An arginine juts from a helix of our target, a response regulator receiver protein from Pirellulaceae. It is long, flexible and positively charged, and it shares that helix with other arginines, a glutamate and an exposed valine. This is the surface facing our 87-residue minibinder. Every structure and every change in binding here comes from computation, and none has been measured at the bench.

Here is the target: MGFGLMGQSFAVLSPVPLTTANPDKTKTPRLMVVDCDVNFVESQRRVFRPYDVDFLAAFNSKQASWRIATEKPDLIISDTQTLYGDGQNLVQWLQDNAALRRIPVIVASNESDGNETRCQHTQLTADDFVAKPVATDQMRQVVGRYIPLKLKERS

And here is the starting binder: PSLEEKIAEVIKRMFEKLGEAESTDESLVSDDARELRSLVRKLRKEDPDFRLTVMDIYSYFADEFYDAYGEDDIADRIFELVKKALQ

This is the structural model for those sequences.
């Protein structure tokens, strides 16, 4: 699996479209991960990088609420520590808007992290749950219950 | 060019240099990493969401690189340099 196996010139990478949305608006599912830990978010991006999935990140509730409203992800993976409005968990917050309340939510949590009461409530109201640390295969199986995971064609 | 555009150019250059070298050797991009830290310090002063801005830029190029070459190791090395700049 070395770089020499490609046998070709390196392609010039495209400029980032800093002001434009994703140009392909078709049926690629959108997966969003909400977590304040950059390492966790990037680890999940790597889990799904081989698949035809649009990955969105948010590191706090302001970013999450904005991105959910504008991008309308097909599935959200969220921690239990991020709170919205008057202390709402993500599921409660989504239910205040008919267009958003149908978005499925997977909670990813380590049981030793934060308020046990809020952790338990969020887990009971979410569509699914995974315990951190989560194996790559486990996360793919859980996510696959909600969105199609199709491998990208390699160029 | 905006701070975002300059940051994008630096990150793009890191991918191009390590990609051409077929190497994860950070020394090949040490000047770029220094420039990135300086630009991110400036962005931090004007963008309260600078971490998301920078990570979206990094992720765009990491995904483009993976799509072209099917390789994660160079992206992982550059991620560590980006994390240092975000501190």
């Amino acid at each position: 699996m070395g770089f020499g196996l490609m046998g070709q010139s390196f392609a010039v990478l495209s400029p980032v479209p800093l002001t434009t949305a994703n140009p392909d608006k078709t049926k690629t599912p959108r997966l969003m991960v909400v977590d304040c830990d950059v390492n966790f978010v990037e680890s999940q991006r790597r889990v799904f990088r081989p698949y035809d999935v649009d990955f969105l990140a948010a590191f706090n509730s302001k970013q999450a609420s904005w991105r959910i409203a504008t991008e309308k992800p097909d599935l959200i993976i969220s921690d239990t520590q991020t709170l919205y409005g008057d202390g709402q968990n993500l599921v409660q917050w989504l239910q205040d808007n008919a267009a958003l309340r149908r978005i499925p939510v997977i909670v990813a949590s380590n049981e030793s992290d934060g308020n046990e009461t809020r952790c338990q409530h969020t887990q009971l109201t979410a569509d699914d749950f995974v315990a951190k640390p989560v194996a790559t295969d486990q996360m793919r199986q859980v996510v696959g219950r909600y969105i199609p995971l199709k491998l990208k064609e390699r160029s | 060019p905006s701070l975002e555009e300059k940051i994008a150019e630096v990150i793009k250059r890191m991918f191009e240099k390590l990609g051409e070298a077929e190497s994860t050797d950070e020394s090949l991009v040490s000047d770029d990493a220094r420039e990135l830290r300086s630009l991110v310090r400036k962005l931090r002063k004007e963008d309260p969401d600078f971490r998301l801005t920078v990570m979206d830029i990094y992720s765009y190029f990491a995904d483009e690189f993976y799509d072209a070459y099917g390789e994660d190791d160079i992206a992982d090395r550059i991620f560590e340099l980006v994390k240092k700049a975000l501190q």

That arginine is the target's R45, and its neighbours are R46 and R49. The binder meets them with D63 on its third helix, D72 in a loop and D76 on its fourth helix. Further along the interface, the binder's L52 and M55 rest against the target's F59. Each mutant is compared with the parent, meaning the best design so far, and all substitutions are in the binder.

## Mutant 1: D67H/D72Q

D67H/D72Q seems to diminish predicted affinity sharply. In the parent, D67 on the third helix forms a salt bridge with the target's K152, while D72 pairs with the target's R46 and R49. The mutant has no reliable docked structure, so we cannot see what the new side chains do. Neither carries a negative charge, which plausibly costs them on such a basic surface, but we cannot divide the blame. We keep the starting design.

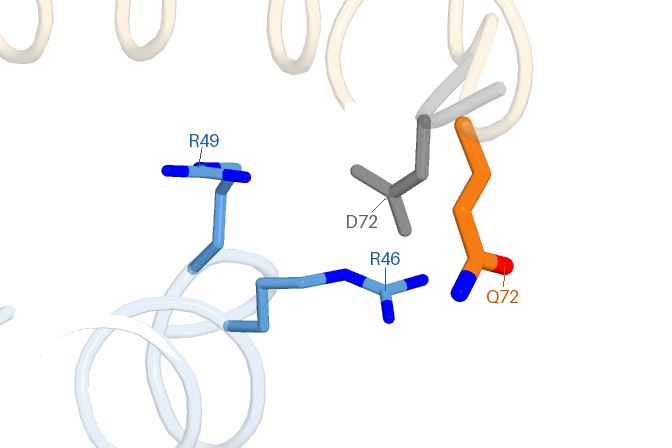
D72Q beside the target's R46 and R49, with the mutant laid onto the parent's pose, the old side chain gray, the new one orange and target residues blue. Only one of the repeated predictions is pictured each time, with dashes for its possible hydrogen bonds; the text follows the consensus of the predictions, so the two can differ.

## Mutant 2: S59G

Next comes S59G, and relative to the parent, predicted binding improves greatly. The serine, on the third helix, lies against the target's R45 and hydrogen-bonds to it. Glycine gives up that bond and only grazes the arginine. The binder shifts, and its D63 now nestles against the target's R49.

Why would removing a contact help? My inference is that space is worth more here than the hydrogen bond: without a side chain, the helix can settle better against the arginines. S59G becomes the parent.

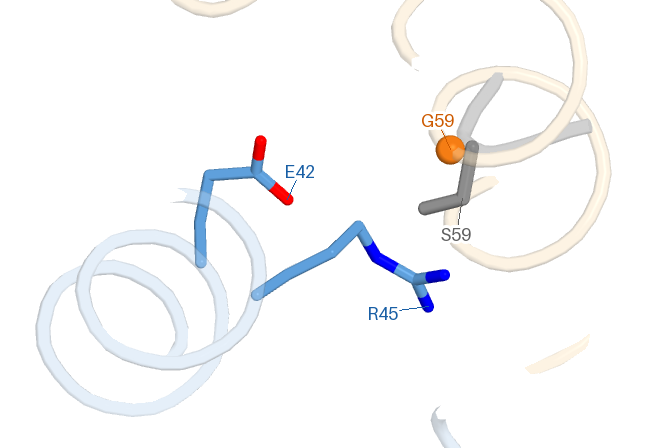
S59G with the target's E42 and R45.

## Mutant 3: L52M/G59Y/D67E

With L52M/G59Y/D67E in place, the binder is predicted to underperform the parent by a wide margin. No convincing complex emerges. In the parent, L52 touches the target's A57, F59 and Q63, G59 leaves room by the target's R45, and D67 pairs with the target's K152. A tyrosine filling that room is a natural suspect, although the more flexible methionine and longer glutamate could also contribute.

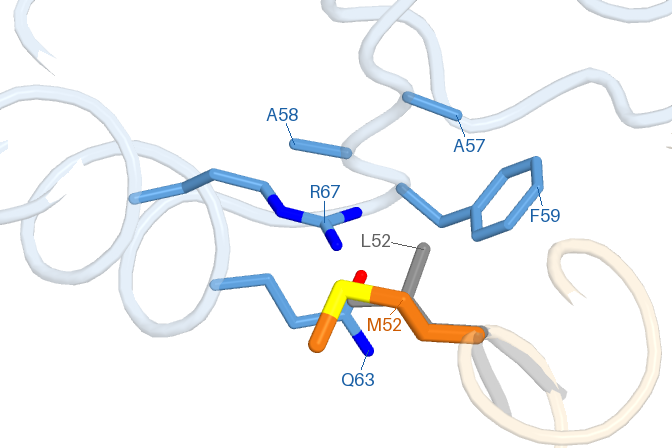
L52M, laid onto the parent's pose, with the target's A57, A58, F59, Q63 and R67.

## Mutant 4: R51W

The modelled grip of the R51W mutant on the target loosens. The binder's R51, on the third helix, only brushes the target's C36, V38 and F59. Tryptophan makes real contact with that valine, but the binder moves. Its L52 gains the target's R67, while its M55 loses the target's E42 and its D63 lies less snugly against the target's R49. The large ring may be buying a local contact at the expense of the overall fit.

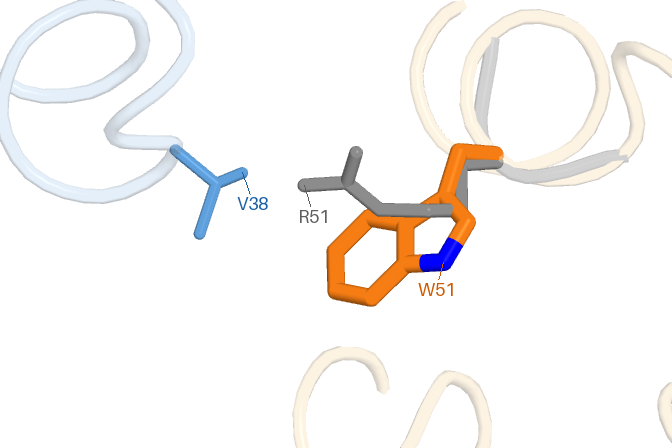
R51W and the target's V38, with the parent laid onto the new pose.

## Mutant 5: Y58R/Y66I

Y58R/Y66I seems to cut predicted affinity severely, leaving no dependable pose. Both tyrosines belong to the third helix. In the parent, Y58 leans on the target's E42, and Y66 covers the target's R49 and P50. A flat ring suits an arginine and a proline, and isoleucine offers no such face. The new arginine also brings positive charge to a site already rich in it. Either could matter.

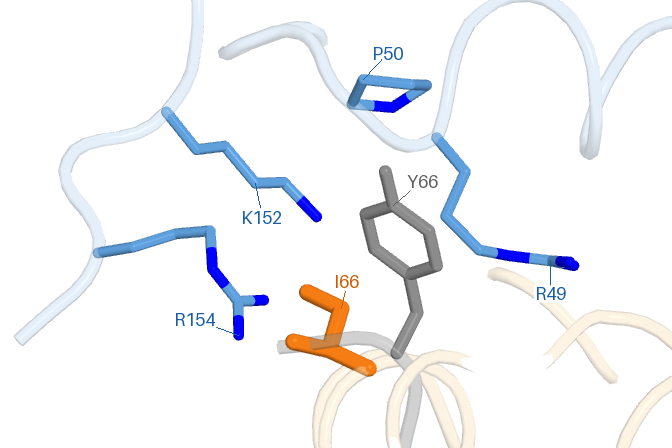
Y66I, laid onto the parent's pose, with the target's R49, P50, K152 and R154.

## Mutant 6: G59E

For G59E, computed binding deteriorates drastically relative to the parent. You might expect a glutamate to pair with the target's R45, which the glycine hardly reaches, yet the mutant finds no credible docking arrangement. This substitution stands alone, so the cost belongs to position 59. Crowding would explain both this result and glycine's advantage over serine, and repulsion from the target's nearby E42 may add to it.

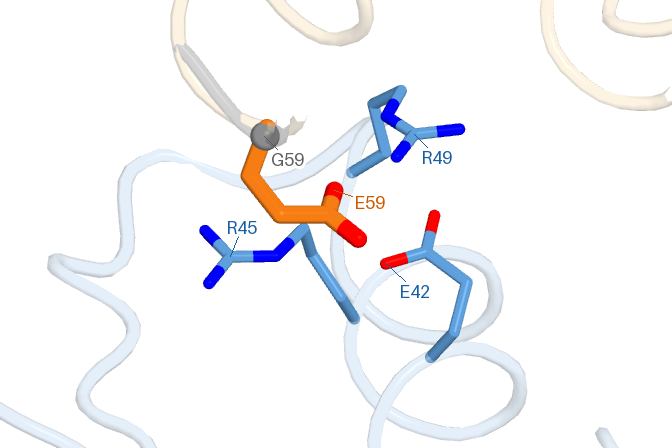
G59E, laid onto the parent's pose, with the target's E42, R45 and R49.

## Mutant 7: M55L

With M55L in place, the modelled binder appears to fall behind the parent. The methionine, on the third helix, spans the target's V38, E42 and F59. Leucine keeps the valine and phenylalanine but loses the glutamate, and as the binder shifts, its D63 gives up its close packing with the target's R49. Both side chains are hydrophobic, so the difference is probably one of reach and shape.

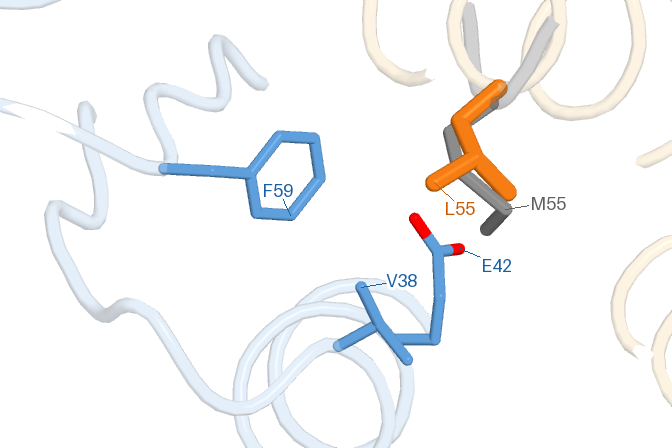
M55L with the target's V38, E42 and F59.

## Mutant 8: L52Y

The predicted grip of the L52Y mutant slackens dramatically. Leucine sits against the target's A57, F59 and Q63. Tyrosine loses the alanine, keeps the others, and reaches the target's R67 with both packing and a hydrogen bond. In the shifted pose, the binder's D76 and K83 also lie closer against the target's R46 and N39, respectively. These contacts do not explain so large a drop, though the ring may simply fit less well than leucine.

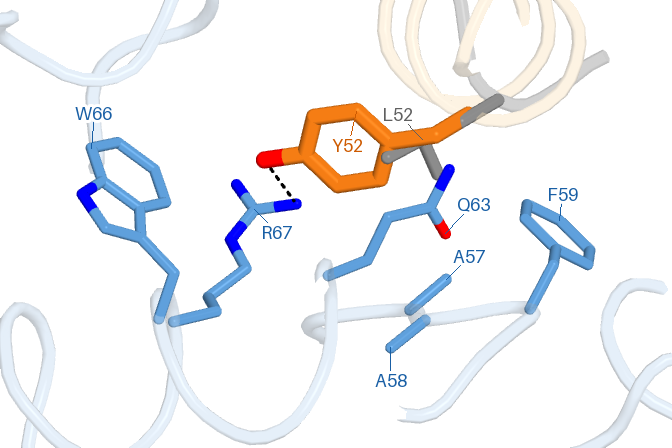
L52Y with the target's A57, A58, F59, Q63, W66 and R67.

## Mutant 9: L52K/G59E

L52K/G59E seems to weaken predicted affinity enormously, and its position on the target is unresolved. Lysine puts a charge where leucine meets the target's A57 and F59, near the target's positive R67. That looks unfavorable, but G59E alone already produces such a loss, so we learn little about the lysine. S59G remains the parent.

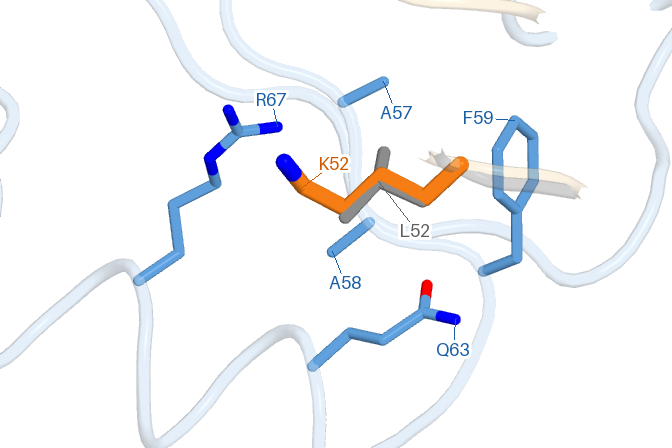
L52K, laid onto the parent's pose, with the target's A57, A58, F59, Q63 and R67.

## Mutant 10: P1M/R51I

Now P1M/R51I, where predicted binding improves over the parent. Position 1, at the binder's N-terminus, makes no lasting contact with the target before or after. At position 51, the loosely engaged arginine gives way to an isoleucine that rests on the target's F59, and the pose adjusts. A compact hydrophobe may suit this nonpolar patch without tryptophan's bulk. That makes R51I the likelier contributor, though it is not tested alone. Both substitutions go forward in the new parent.

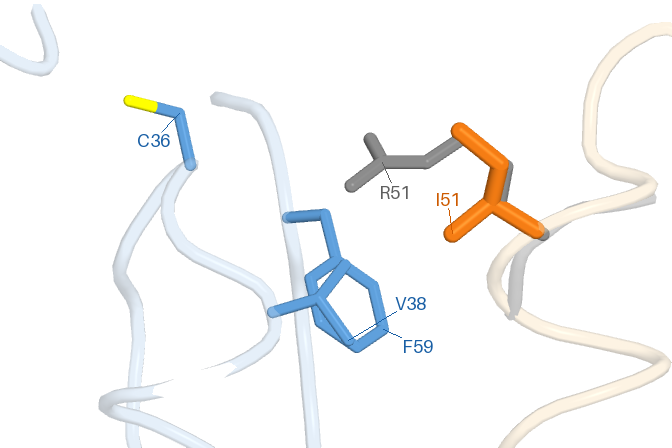
R51I with the target's C36, V38 and F59.

## Mutant 11: Y66K/D67E

With Y66K/D67E in place, the binder is expected to trail the parent badly. It cannot be placed on the target with any certainty. Lysine replaces the ring covering the target's R49 and P50, putting like charges together. Glutamate preserves the charge that pairs with the target's K152 but extends it further out. I suspect the lysine more, without being able to separate the two.

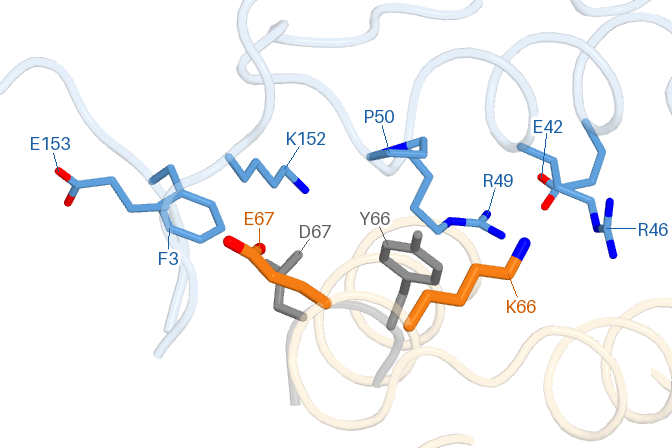
Y66K and D67E, laid onto the parent's pose, with the target's F3, E42, R46, R49, P50, K152 and E153.

## Mutant 12: D47N/M55Y/F65H

The computed grip of the D47N/M55Y/F65H mutant tightens. Position 47, in a loop, and position 65, on the third helix, have no persistent target contact in either design. At position 55, tyrosine keeps methionine's contacts with the target's V38, E42 and F59, extends to its V41 and A57, and hydrogen-bonds to its E42. As the pose shifts, the binder's Y58 also bonds to that glutamate, and its K83 reaches the target's V38.

A broad ring with a polar tip suits a hydrophobic patch edged by an acid. Tyrosine is therefore the probable source of the gain, although its companions could act indirectly. All three enter the parent.

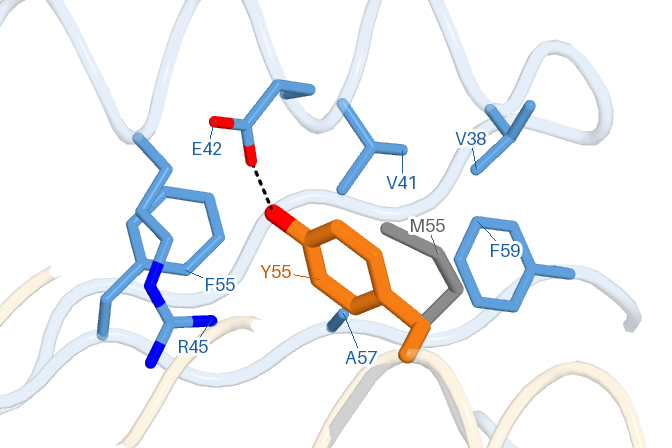
M55Y with the target's V38, V41, E42, R45, F55, A57 and F59, with the parent laid onto the new pose.

## Mutant 13: G59K/D63I/Y66R

G59K/D63I/Y66R seems to erode predicted affinity heavily, and no trustworthy complex forms. Lysine fills the space by the target's R45. Isoleucine removes the aspartate that bridges to the target's R45 and R49. Arginine replaces the ring lying over the target's R49, P50 and R154. Each change makes the binder more positive opposite a positive surface, so repulsion is a reasonable reading, perhaps alongside crowding.

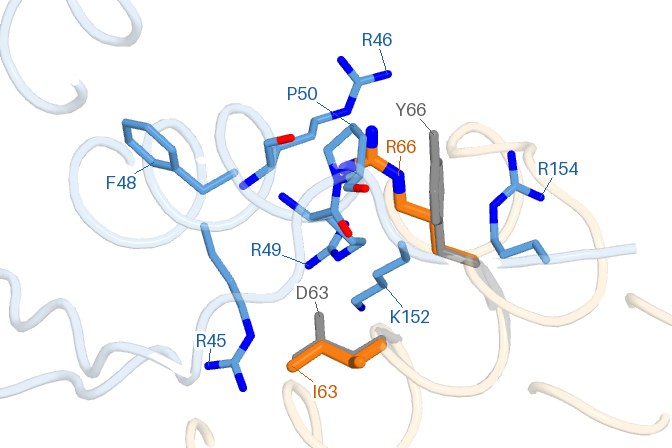
Y66R and D63I, laid onto the parent's pose, with the target's R45, R46, F48, R49, P50, K152 and R154.

## Mutant 14: D49Q/Y55F/G70Q

For D49Q/Y55F/G70Q, modelled binding deteriorates steeply against the parent. The binder's loop residue 49 loses its hydrogen bond to the target's Q63. Phenylalanine at position 55 cannot hydrogen-bond to the target's E42, and it also loses the target's V41 and A57. There are gains in the shifted pose: the binder's Q70, in another loop, bonds to the target's R154, and its L52 meets the target's R67. They evidently do not compensate. The result fits a role for the tyrosine hydroxyl without proving one.

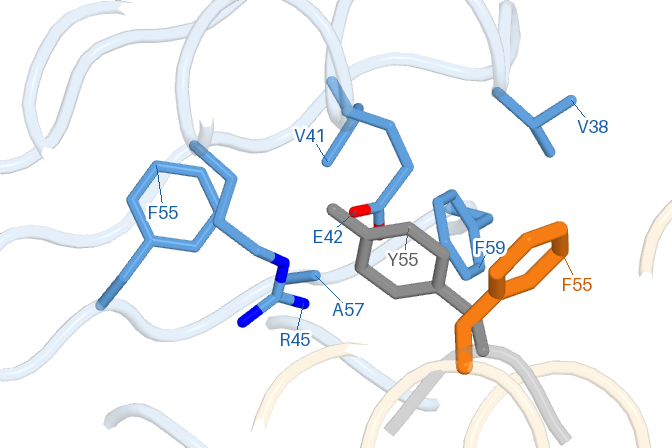
Y55F with the target's V38, V41, E42, R45, F55, A57 and F59.

## Mutant 15: D67N

With D67N in place, the binder appears roughly to match the parent in predicted binding. Asparagine still lies against the target's K152, trading the salt bridge for a hydrogen bond as the pose shifts. So the charge here looks dispensable, given a polar side chain of similar size. That hints that the first mutant suffers from D72Q or from histidine's shape. The parent stays.

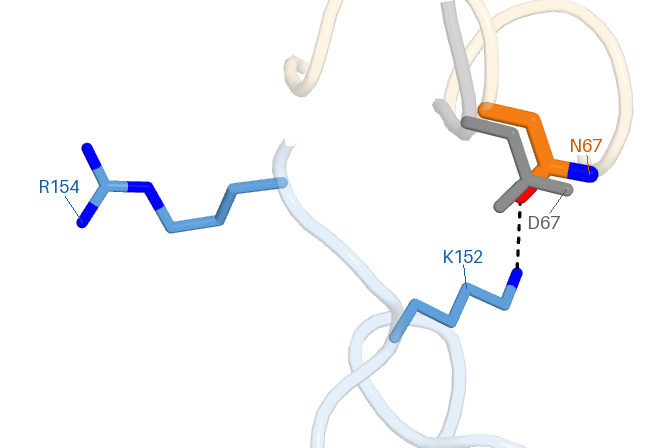
D67N with the target's K152 and R154.

## What the target wants

The best design is mutant 12, carrying P1M/D47N/R51I/M55Y/S59G/F65H. It is predicted to bind far better than the start, with a confidently modelled interface.

Its sequence is: MSLEEKIAEVIKRMFEKLGEAESTDESLVSDDARELRSLVRKLRKENPDFILTVYDIYGYFADEHYDAYGEDDIADRIFELVKKALQ

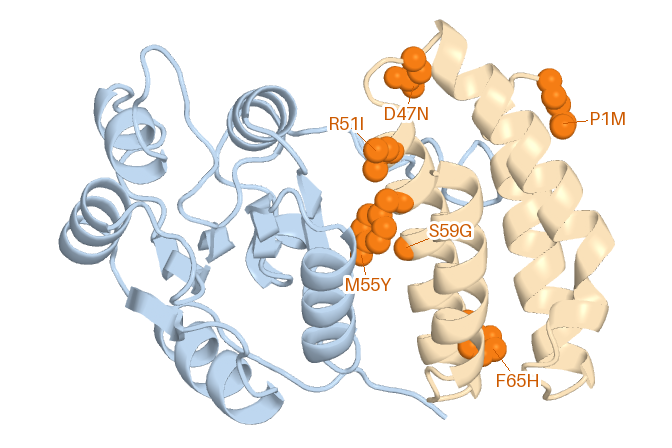
The final complex, with the target pale blue, the binder pale orange and the side chains that differ from the start as orange spheres.

The predictions favor a binder that covers the target's hydrophobic patch around V38, A57 and F59. That means leucine at binder position 52, probably a compact hydrophobe at 51, and a far-reaching side chain at 55, with tyrosine appearing best because it also bonds to the target's E42. At binder position 59, opposite the target's R45, they favor glycine.

Around this core, the best model answers the target's R45, R46 and R49 with the binder's D63, D72 and D76, and the target's R67 with the binder's D56. The binder's Y58, Y66 and F79 supply aromatic packing, while its D49 and K83 hydrogen-bond to the target's Q63 and N39. These roles rest on modelled contacts or combined substitutions, so they are less certain. Binder position 67 accepts either aspartate or asparagine.

The predictions argue against a side chain at binder position 59, tryptophan at 51, tyrosine at 52, leucine at 55 and, more tentatively, positive charge facing the arginines. At this site, they reward the fit of the whole helix more than any one added contact.